The surface covered on the target, a copper-binding protein from Erythrobacter aureus, combines a short helix bearing acidic and histidine side chains, neighboring strands and loops, and a stretch near the C terminus. The binder is an antibody Fv. Every structure and outcome here comes from prediction, and nothing has been measured.

Target sequence: MTNARRFSPIFVATVTPASIATGTAKNGNDYAKMQGATVQQDGKADKTMTVMAFGDQHAEVADHLIEGQPVDLAVQYDGGSLKVIGLPRAKAA

Starting Fv: VH: EVQLQQSGPELVKPGASVKMSCKASGYTSTSNAMHWVKQKPGQGLEWIGFIDLGTGVKKYNEKFKGKATLTSDKSSSTAYMELSSLTSKDSAVYYCARRGGGPIGFTYWGQGTTLTVSS VL: DVLMTQTPLSLPVSLGDQASISCRSSQSFVSSNGFGYLEWYLQKPGQSPKLLIYKYSNRFSGVPDRFSGSGSGTDFTLKISRVEAEDLGVYYCFQSYHSPRTFGGGTKLEIK

A model of the two together, with the target as the first chain:
Amino acid sequence: MTNARRFSPIFVATVTPASIATGTAKNGNDYAKMQGATVQQDGKADKTMTVMAFGDQHAEVADHLIEGQPVDLAVQYDGGSLKVIGLPRAKAA
Amino acid sequence: EVQLQQSGPELVKPGASVKMSCKASGYTSTSNAMHWVKQKPGQGLEWIGFIDLGTGVKKYNEKFKGKATLTSDKSSSTAYMELSSLTSKDSAVYYCARRGGGPIGFTYWGQGTTLTVSS
Amino acid sequence: DVLMTQTPLSLPVSLGDQASISCRSSQSFVSSNGFGYLEWYLQKPGQSPKLLIYKYSNRFSGVPDRFSGSGSGTDFTLKISRVEAEDLGVYYCFQSYHSPRTFGGGTKLEIK
């Protein structure tokens, strides 16, 4: 395990953005910032936090992001906020 | 309510390009993504991709990469689709569509733009 | 690509019959929280498609209650309890979860 990278676990949450701000990061990637988002996860209390979507991950989910509306996302903690990994993997049939 | 008005029918020769438009009017809490859908005569529907009018973010069906180019003008709430290197296989009705408020599907559709590619 | 297979391709009915249309997908798109981005559309000749059902079972505003949607996993069904003349046309299922977004091939509901 000496060379394993430490990453926060990826998990599925239902995210309801209160507002969505957009822009271009310093590296040139477009982003969406979901401010005041309600984050719901099975077995945990609801949280209010910022959820960020960058670059290709943003492009993958952008047509699903609507202020005030719930969306299921695969997310990962990143420095006190969540970052979008993509849409959740569908459960195998 | 949101209304989508598409540009008029096009008759073009093989090898040309065409640029069609979809203008949104009305304002509601809806997705800013404008989707494009192809329907060949007598056939089903095929998703081309979308452009987000707010951010300019695009997503293409890989089948249409290189064929379709999506652009937008945020100030006029207009999305554009350019189709290049036209062949008879591109003859179709092209729709624009937007998703409704919440997780609702395409509640807003343009009337369609008919493209005929004829030699 | 997620393949959406509709059956039957053509469904001849008499007015007043019950109709049932199947849509099967090659991959699941129902999330762990129960959101499924499966929609049903009706396209009448010369018209744009119109939304009937979203989230596989929810009727869109103004859609008659004779339409109902159901399903799970990869199997989805649209039912019309009593077919009326205004229901004739081509029905499409659509998934908006996986990229690319994909339509089913269509089911033509027509009079015997």

Numbering is sequential along each chain rather than by an antibody scheme. Binder residues are marked heavy or light, and each design is compared with the parent, the best design so far.

At the start, heavy CDR-H1 and CDR-H2 lie against the target helix, H58 to H64. Light CDR-L3 reaches both that helix and target P88, while light CDR-L1 extends to target P70, D72 and K91.

## Design 1: heavy 101

Heavy G101→I makes the modelled interaction weaker. This CDR-H3 glycine has no steady contact with the target, and the mutant cannot be placed reliably, so contacts do not explain the result. A branched side chain may restrict a loop that needs glycine's flexibility.

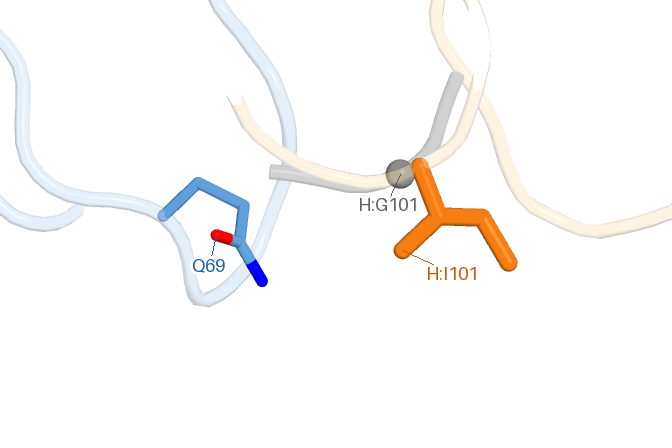
Heavy G101→I near target Q69, with the old side chain in gray, the new one in orange and target residues in blue. Dashes in these pictures mark polar contacts in a single prediction; the discussion ignores those that don't recur across predictions.

## Design 2: heavy 57

Heavy V57→S is computed to be unfavorable. In CDR-H2, the valine rests against target D30, H58 and A59. Serine is smaller and polar, and probably gives up that nonpolar fit, though the mutant's binding mode is uncertain.

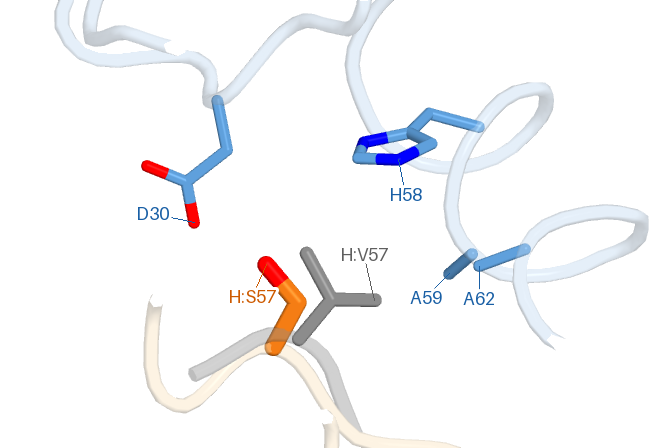
Heavy V57→S overlaid on the parent's pose, with target D30, H58, A59 and A62.

## Design 3: light 37

Light Y37→S brings a predicted loss. This CDR-L1 tyrosine lies against target H64, offering a broad face to the histidine ring. No dependable pose emerges for the mutant, but serine is likely too short to replace that contact.

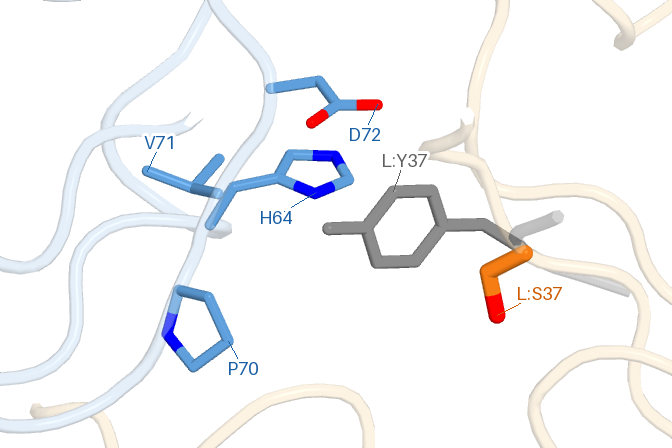
Light Y37→S overlaid on the parent's pose, with target H64, P70, V71 and D72.

## Design 4: light 33

With light N33→M, the score is about level, and the parent stays. The CDR-L1 asparagine hydrogen-bonds to target T14, a role methionine is poorly suited to. That bond may contribute little, although the mutant's placement is too uncertain to show whether anything replaces it.

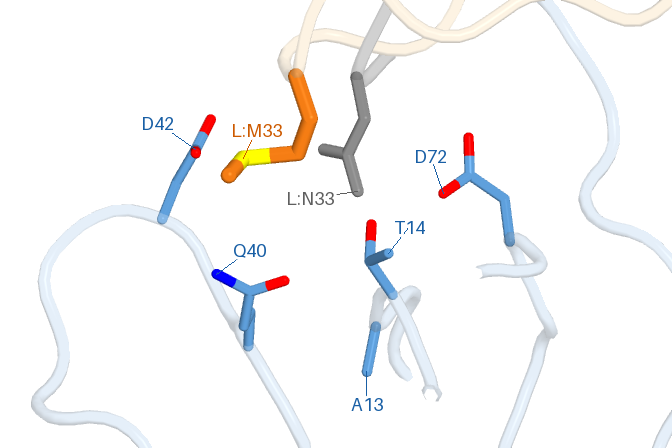
Light N33→M with target A13, T14, Q40, D42 and D72.

## Design 5: light 101

The modelled interface deteriorates with light R101→F. From CDR-L3, the arginine forms a salt bridge with target D63 and hydrogen-bonds to H64 and the backbone of E60. Phenylalanine has neither the charge nor the donor groups for this network, a likely reason for the loss. Its own contacts remain unresolved.

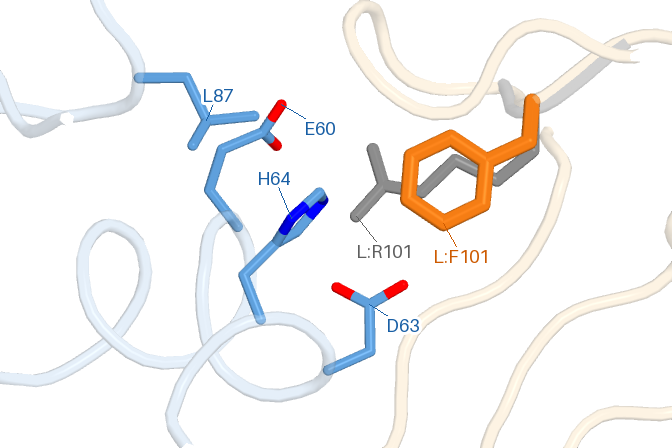
Light R101→F overlaid on the parent's pose, with target E60, D63, H64 and L87.

## Design 6: light 37

Light Y37→D is inferior by the score. Like serine, aspartate removes the ring that meets target H64, and it also brings negative charge toward an acidic surface. The mutant has no trustworthy pose, but the missing ring could account for both results.

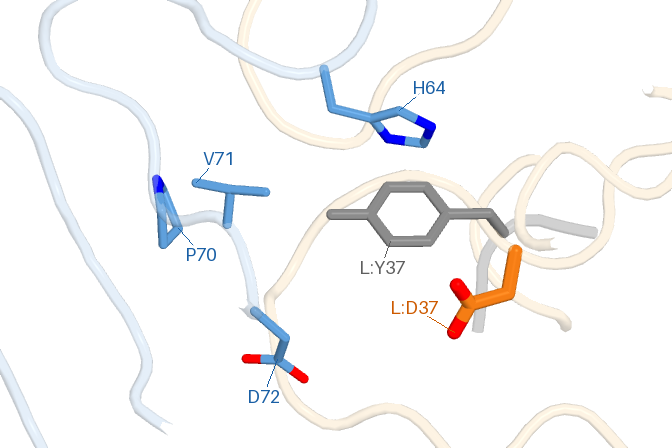
Light Y37→D overlaid on the parent's pose, with target H64, P70, V71 and D72.

## Design 7: heavy 99

For heavy R99→A, the modelled interaction gets weaker. This CDR-H3 arginine only grazes target D63, and the mutant's position is unclear, so direct contact explains little. Its positive charge may complement the acidic helix from a distance, or its side chain may support the loop.

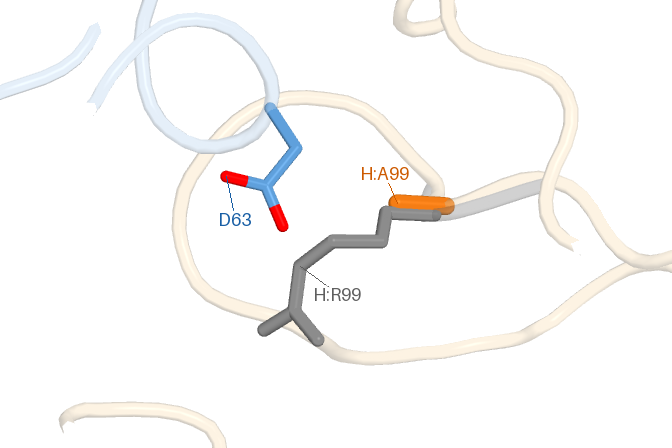
Heavy R99→A overlaid on the parent's pose, with target D63.

## Design 8: heavy 33

A predicted loss follows heavy A33→N. The CDR-H1 alanine sits against target D63, which heavy H35 and F50 also touch. Asparagine could in principle hydrogen-bond to aspartate, but there may be no room for it here. The model does not settle on a reliable arrangement.

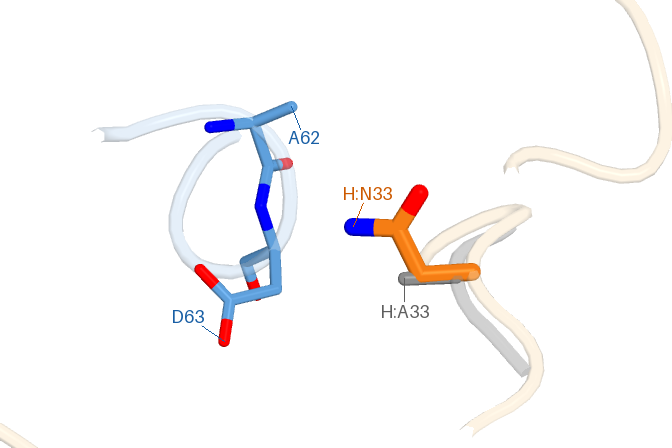
Heavy A33→N overlaid on the parent's pose, with target A62 and D63.

## Design 9: heavy 50

Heavy F50→A is computed to be unfavorable. The CDR-H2 phenylalanine covers target A62 and D63. Trimming it to a methyl group probably leaves a gap against the helix, although the mutant's docking is too doubtful to confirm this.

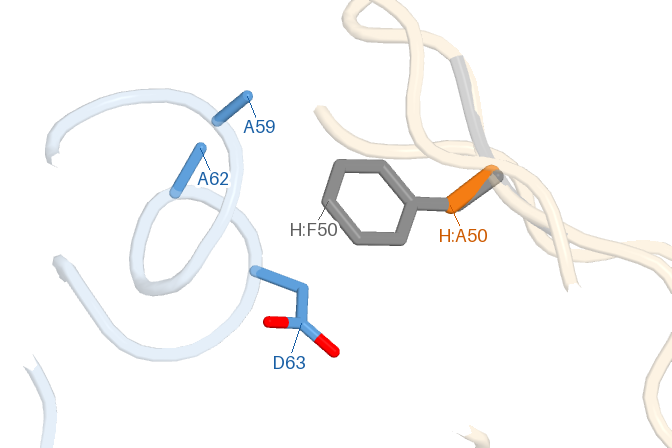
Heavy F50→A overlaid on the parent's pose, with target A59, A62 and D63.

## Design 10: heavy 55

With heavy T55→E, the modelled interface deteriorates. The CDR-H2 threonine nestles against target T22 and H58. Glutamate's new contacts cannot be assigned with confidence, but a long, charged side chain may suit this spot less well than a compact, neutral one.

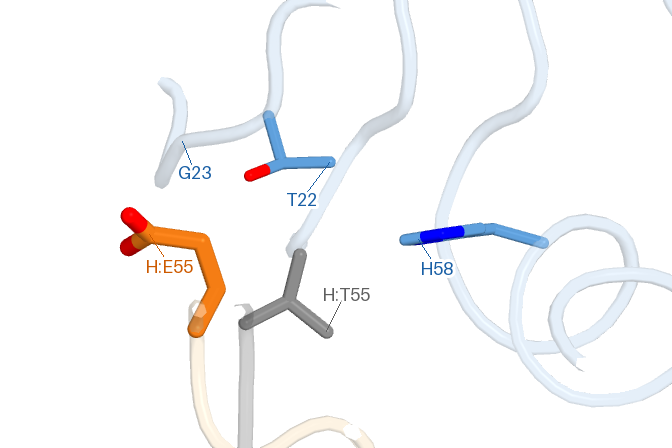
Heavy T55→E with target T22, G23 and H58.

## Design 11: light 31

Light S31→R scores as inferior to the parent. The CDR-L1 serine touches and hydrogen-bonds to target D72. Arginine might seem a natural partner for that aspartate, yet no reliable pose appears to support a salt bridge. Its long, charged side chain may be hard to accommodate here.

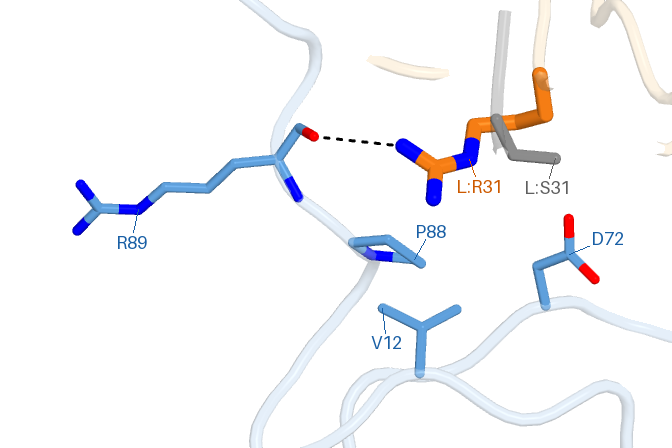
Light S31→R with target V12, D72, P88 and R89.

## Design 12: light 97

Light Y97→W leaves the modelled interaction essentially unchanged, and the parent is kept. The CDR-L3 tyrosine lies against target P88 and hydrogen-bonds to its backbone, and tryptophan does both as well. Either aromatic side chain appears able to serve this proline.

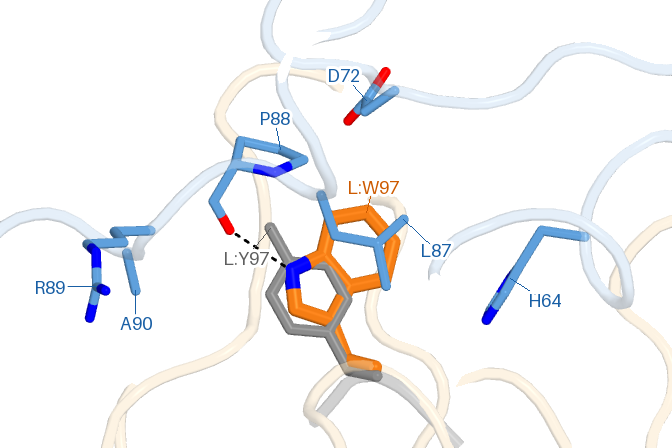
Light Y97→W with target H64, D72, L87, P88, R89 and A90.

## Design 13: heavy 102

Heavy G102→S gives a predicted gain and becomes the parent. The CDR-H3 glycine brushes target I66 and Q69, while serine makes similarly faint contact with Q69, P70 and V71.

The clearer changes are elsewhere: light S31 now meets target P88, and light Y97 adds a hydrogen bond to the backbone of target A90. The serine may act indirectly, adjusting the loop and the way the Fv sits.

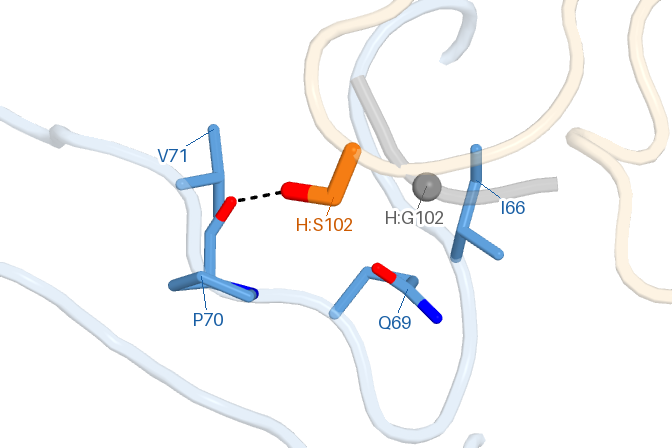
Heavy G102→S with target I66, Q69, P70 and V71.

## Design 14: light 31

The modelled interface improves greatly with light S31→L, which is carried forward alongside heavy S102. Both serine and leucine contact target P88, but leucine offers the proline ring more nonpolar surface. It does so without arginine's charge, which may explain their different outcomes, although arginine was tested on an earlier parent.

The heavy chain gains contacts too. Heavy S31 hydrogen-bonds to the backbone of target A62 and touches D63, and the backbone of heavy G54 hydrogen-bonds to target T22. This suggests a better seating of the whole Fv.

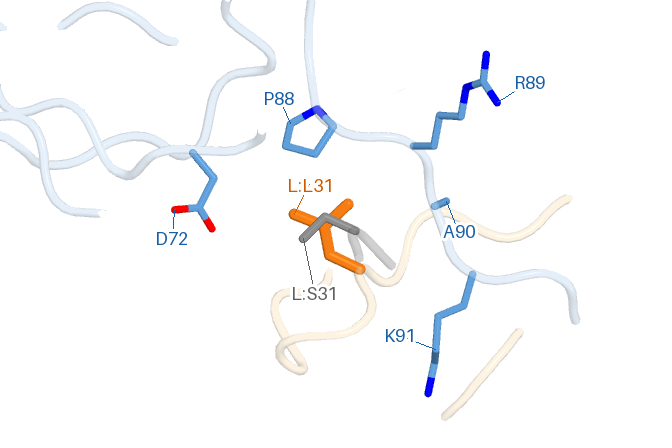
Light S31→L with target D72, P88, R89, A90 and K91.

## Design 15: heavy 57

Heavy V57→Y causes a large predicted loss. In this parent the valine fits against target H58 and A59, whereas the tyrosine mutant cannot be positioned with any certainty. With serine also unfavorable, the site seems to prefer a modest nonpolar side chain, and tyrosine probably crowds it.

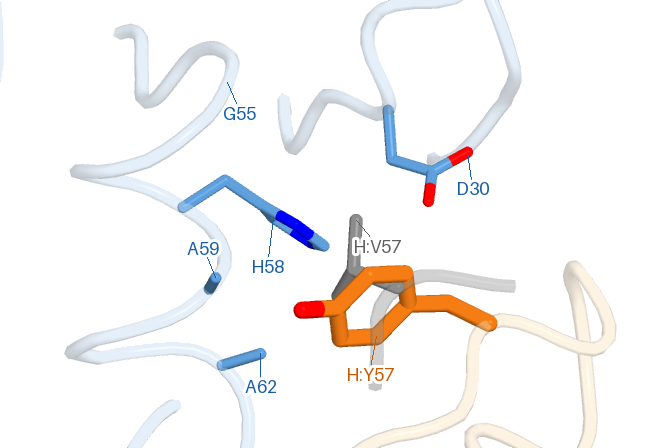
Heavy V57→Y with target D30, G55, H58, A59 and A62.

## Design 16: light 97

Under light Y97→L, the modelled interaction gets much weaker. The tyrosine now lies against target L87, P88 and A90 and hydrogen-bonds to the backbones of P88 and A90. Leucine still touches L87 and A90 but loses the P88 contact and both bonds. Since tryptophan was tolerated earlier, an aromatic ring with a hydrogen-bond donor seems to matter more than hydrophobicity alone.

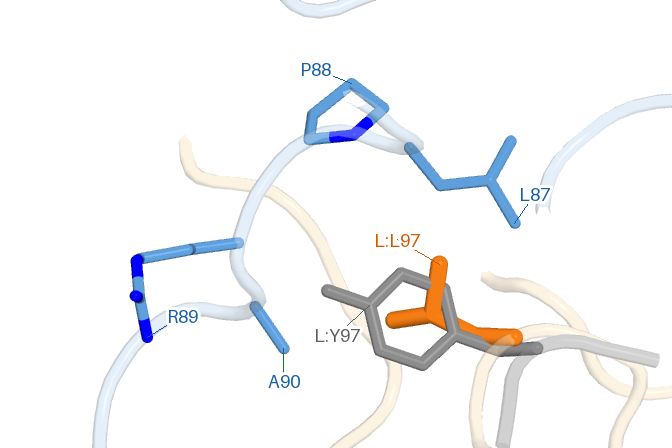
Light Y97→L with target L87, P88, R89 and A90.

## Design 17: light 37

Light Y37→P is far inferior by the score. The tyrosine's contact with target H64 disappears, and proline makes no lasting contact of its own. Heavy S31 also loses touch with target D63, and the backbone hydrogen bond between light V30 and target K91 is gone. As with serine and aspartate, the missing aromatic ring is a likely cause, and proline may additionally distort the backbone.

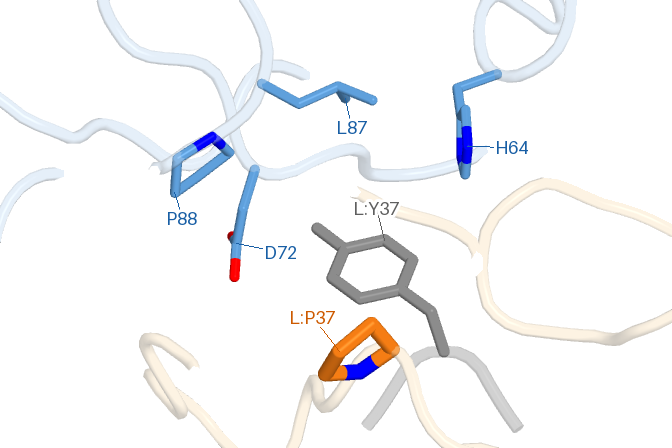
Light Y37→P with target H64, D72, L87 and P88.

## The resulting Fv

The best design is design 14, carrying heavy G102→S + light S31→L. Its predicted binding is far stronger than that of the starting Fv, and its interface is modelled with confidence.

Final Fv: VH: EVQLQQSGPELVKPGASVKMSCKASGYTSTSNAMHWVKQKPGQGLEWIGFIDLGTGVKKYNEKFKGKATLTSDKSSSTAYMELSSLTSKDSAVYYCARRGGSPIGFTYWGQGTTLTVSS VL: DVLMTQTPLSLPVSLGDQASISCRSSQSFVLSNGFGYLEWYLQKPGQSPKLLIYKYSNRFSGVPDRFSGSGSGTDFTLKISRVEAEDLGVYYCFQSYHSPRTFGGGTKLEIK

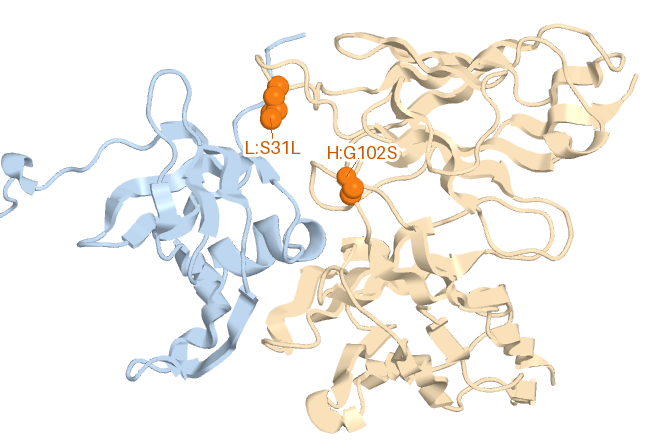
The whole final complex, with the target in pale blue, the binder in pale orange and the side chains that differ from the start as orange spheres.

## What the predictions favor

At the target helix, the predictions favor positive charge and close fit. Light R101 forms a salt bridge with target D63, and heavy K59, never mutated, forms one with E60. Around D63 they also favor arginine at heavy 99, a small alanine at heavy 33 and the aromatic heavy F50. Target H64 is best matched by the tyrosine at light 37. Near target H58, compact side chains are preferred: threonine at heavy 55 and valine at heavy 57.

At target L87 to K91, the predictions favor nonpolar cover for P88 together with hydrogen bonds to the backbone. Leucine at light 31 supplies cover, and an aromatic donor at light 97, tyrosine or tryptophan, supplies both. In CDR-H3, glycine at heavy 101 and serine at heavy 102 are preferred, probably for their effect on loop shape.

The changes to avoid, by these predictions, are removing the arginines near D63, stripping the rings from heavy 50, light 37 or light 97, enlarging heavy 33 or 101, making heavy 57 much larger or small and polar, and placing long charged side chains at heavy 55 or light 31.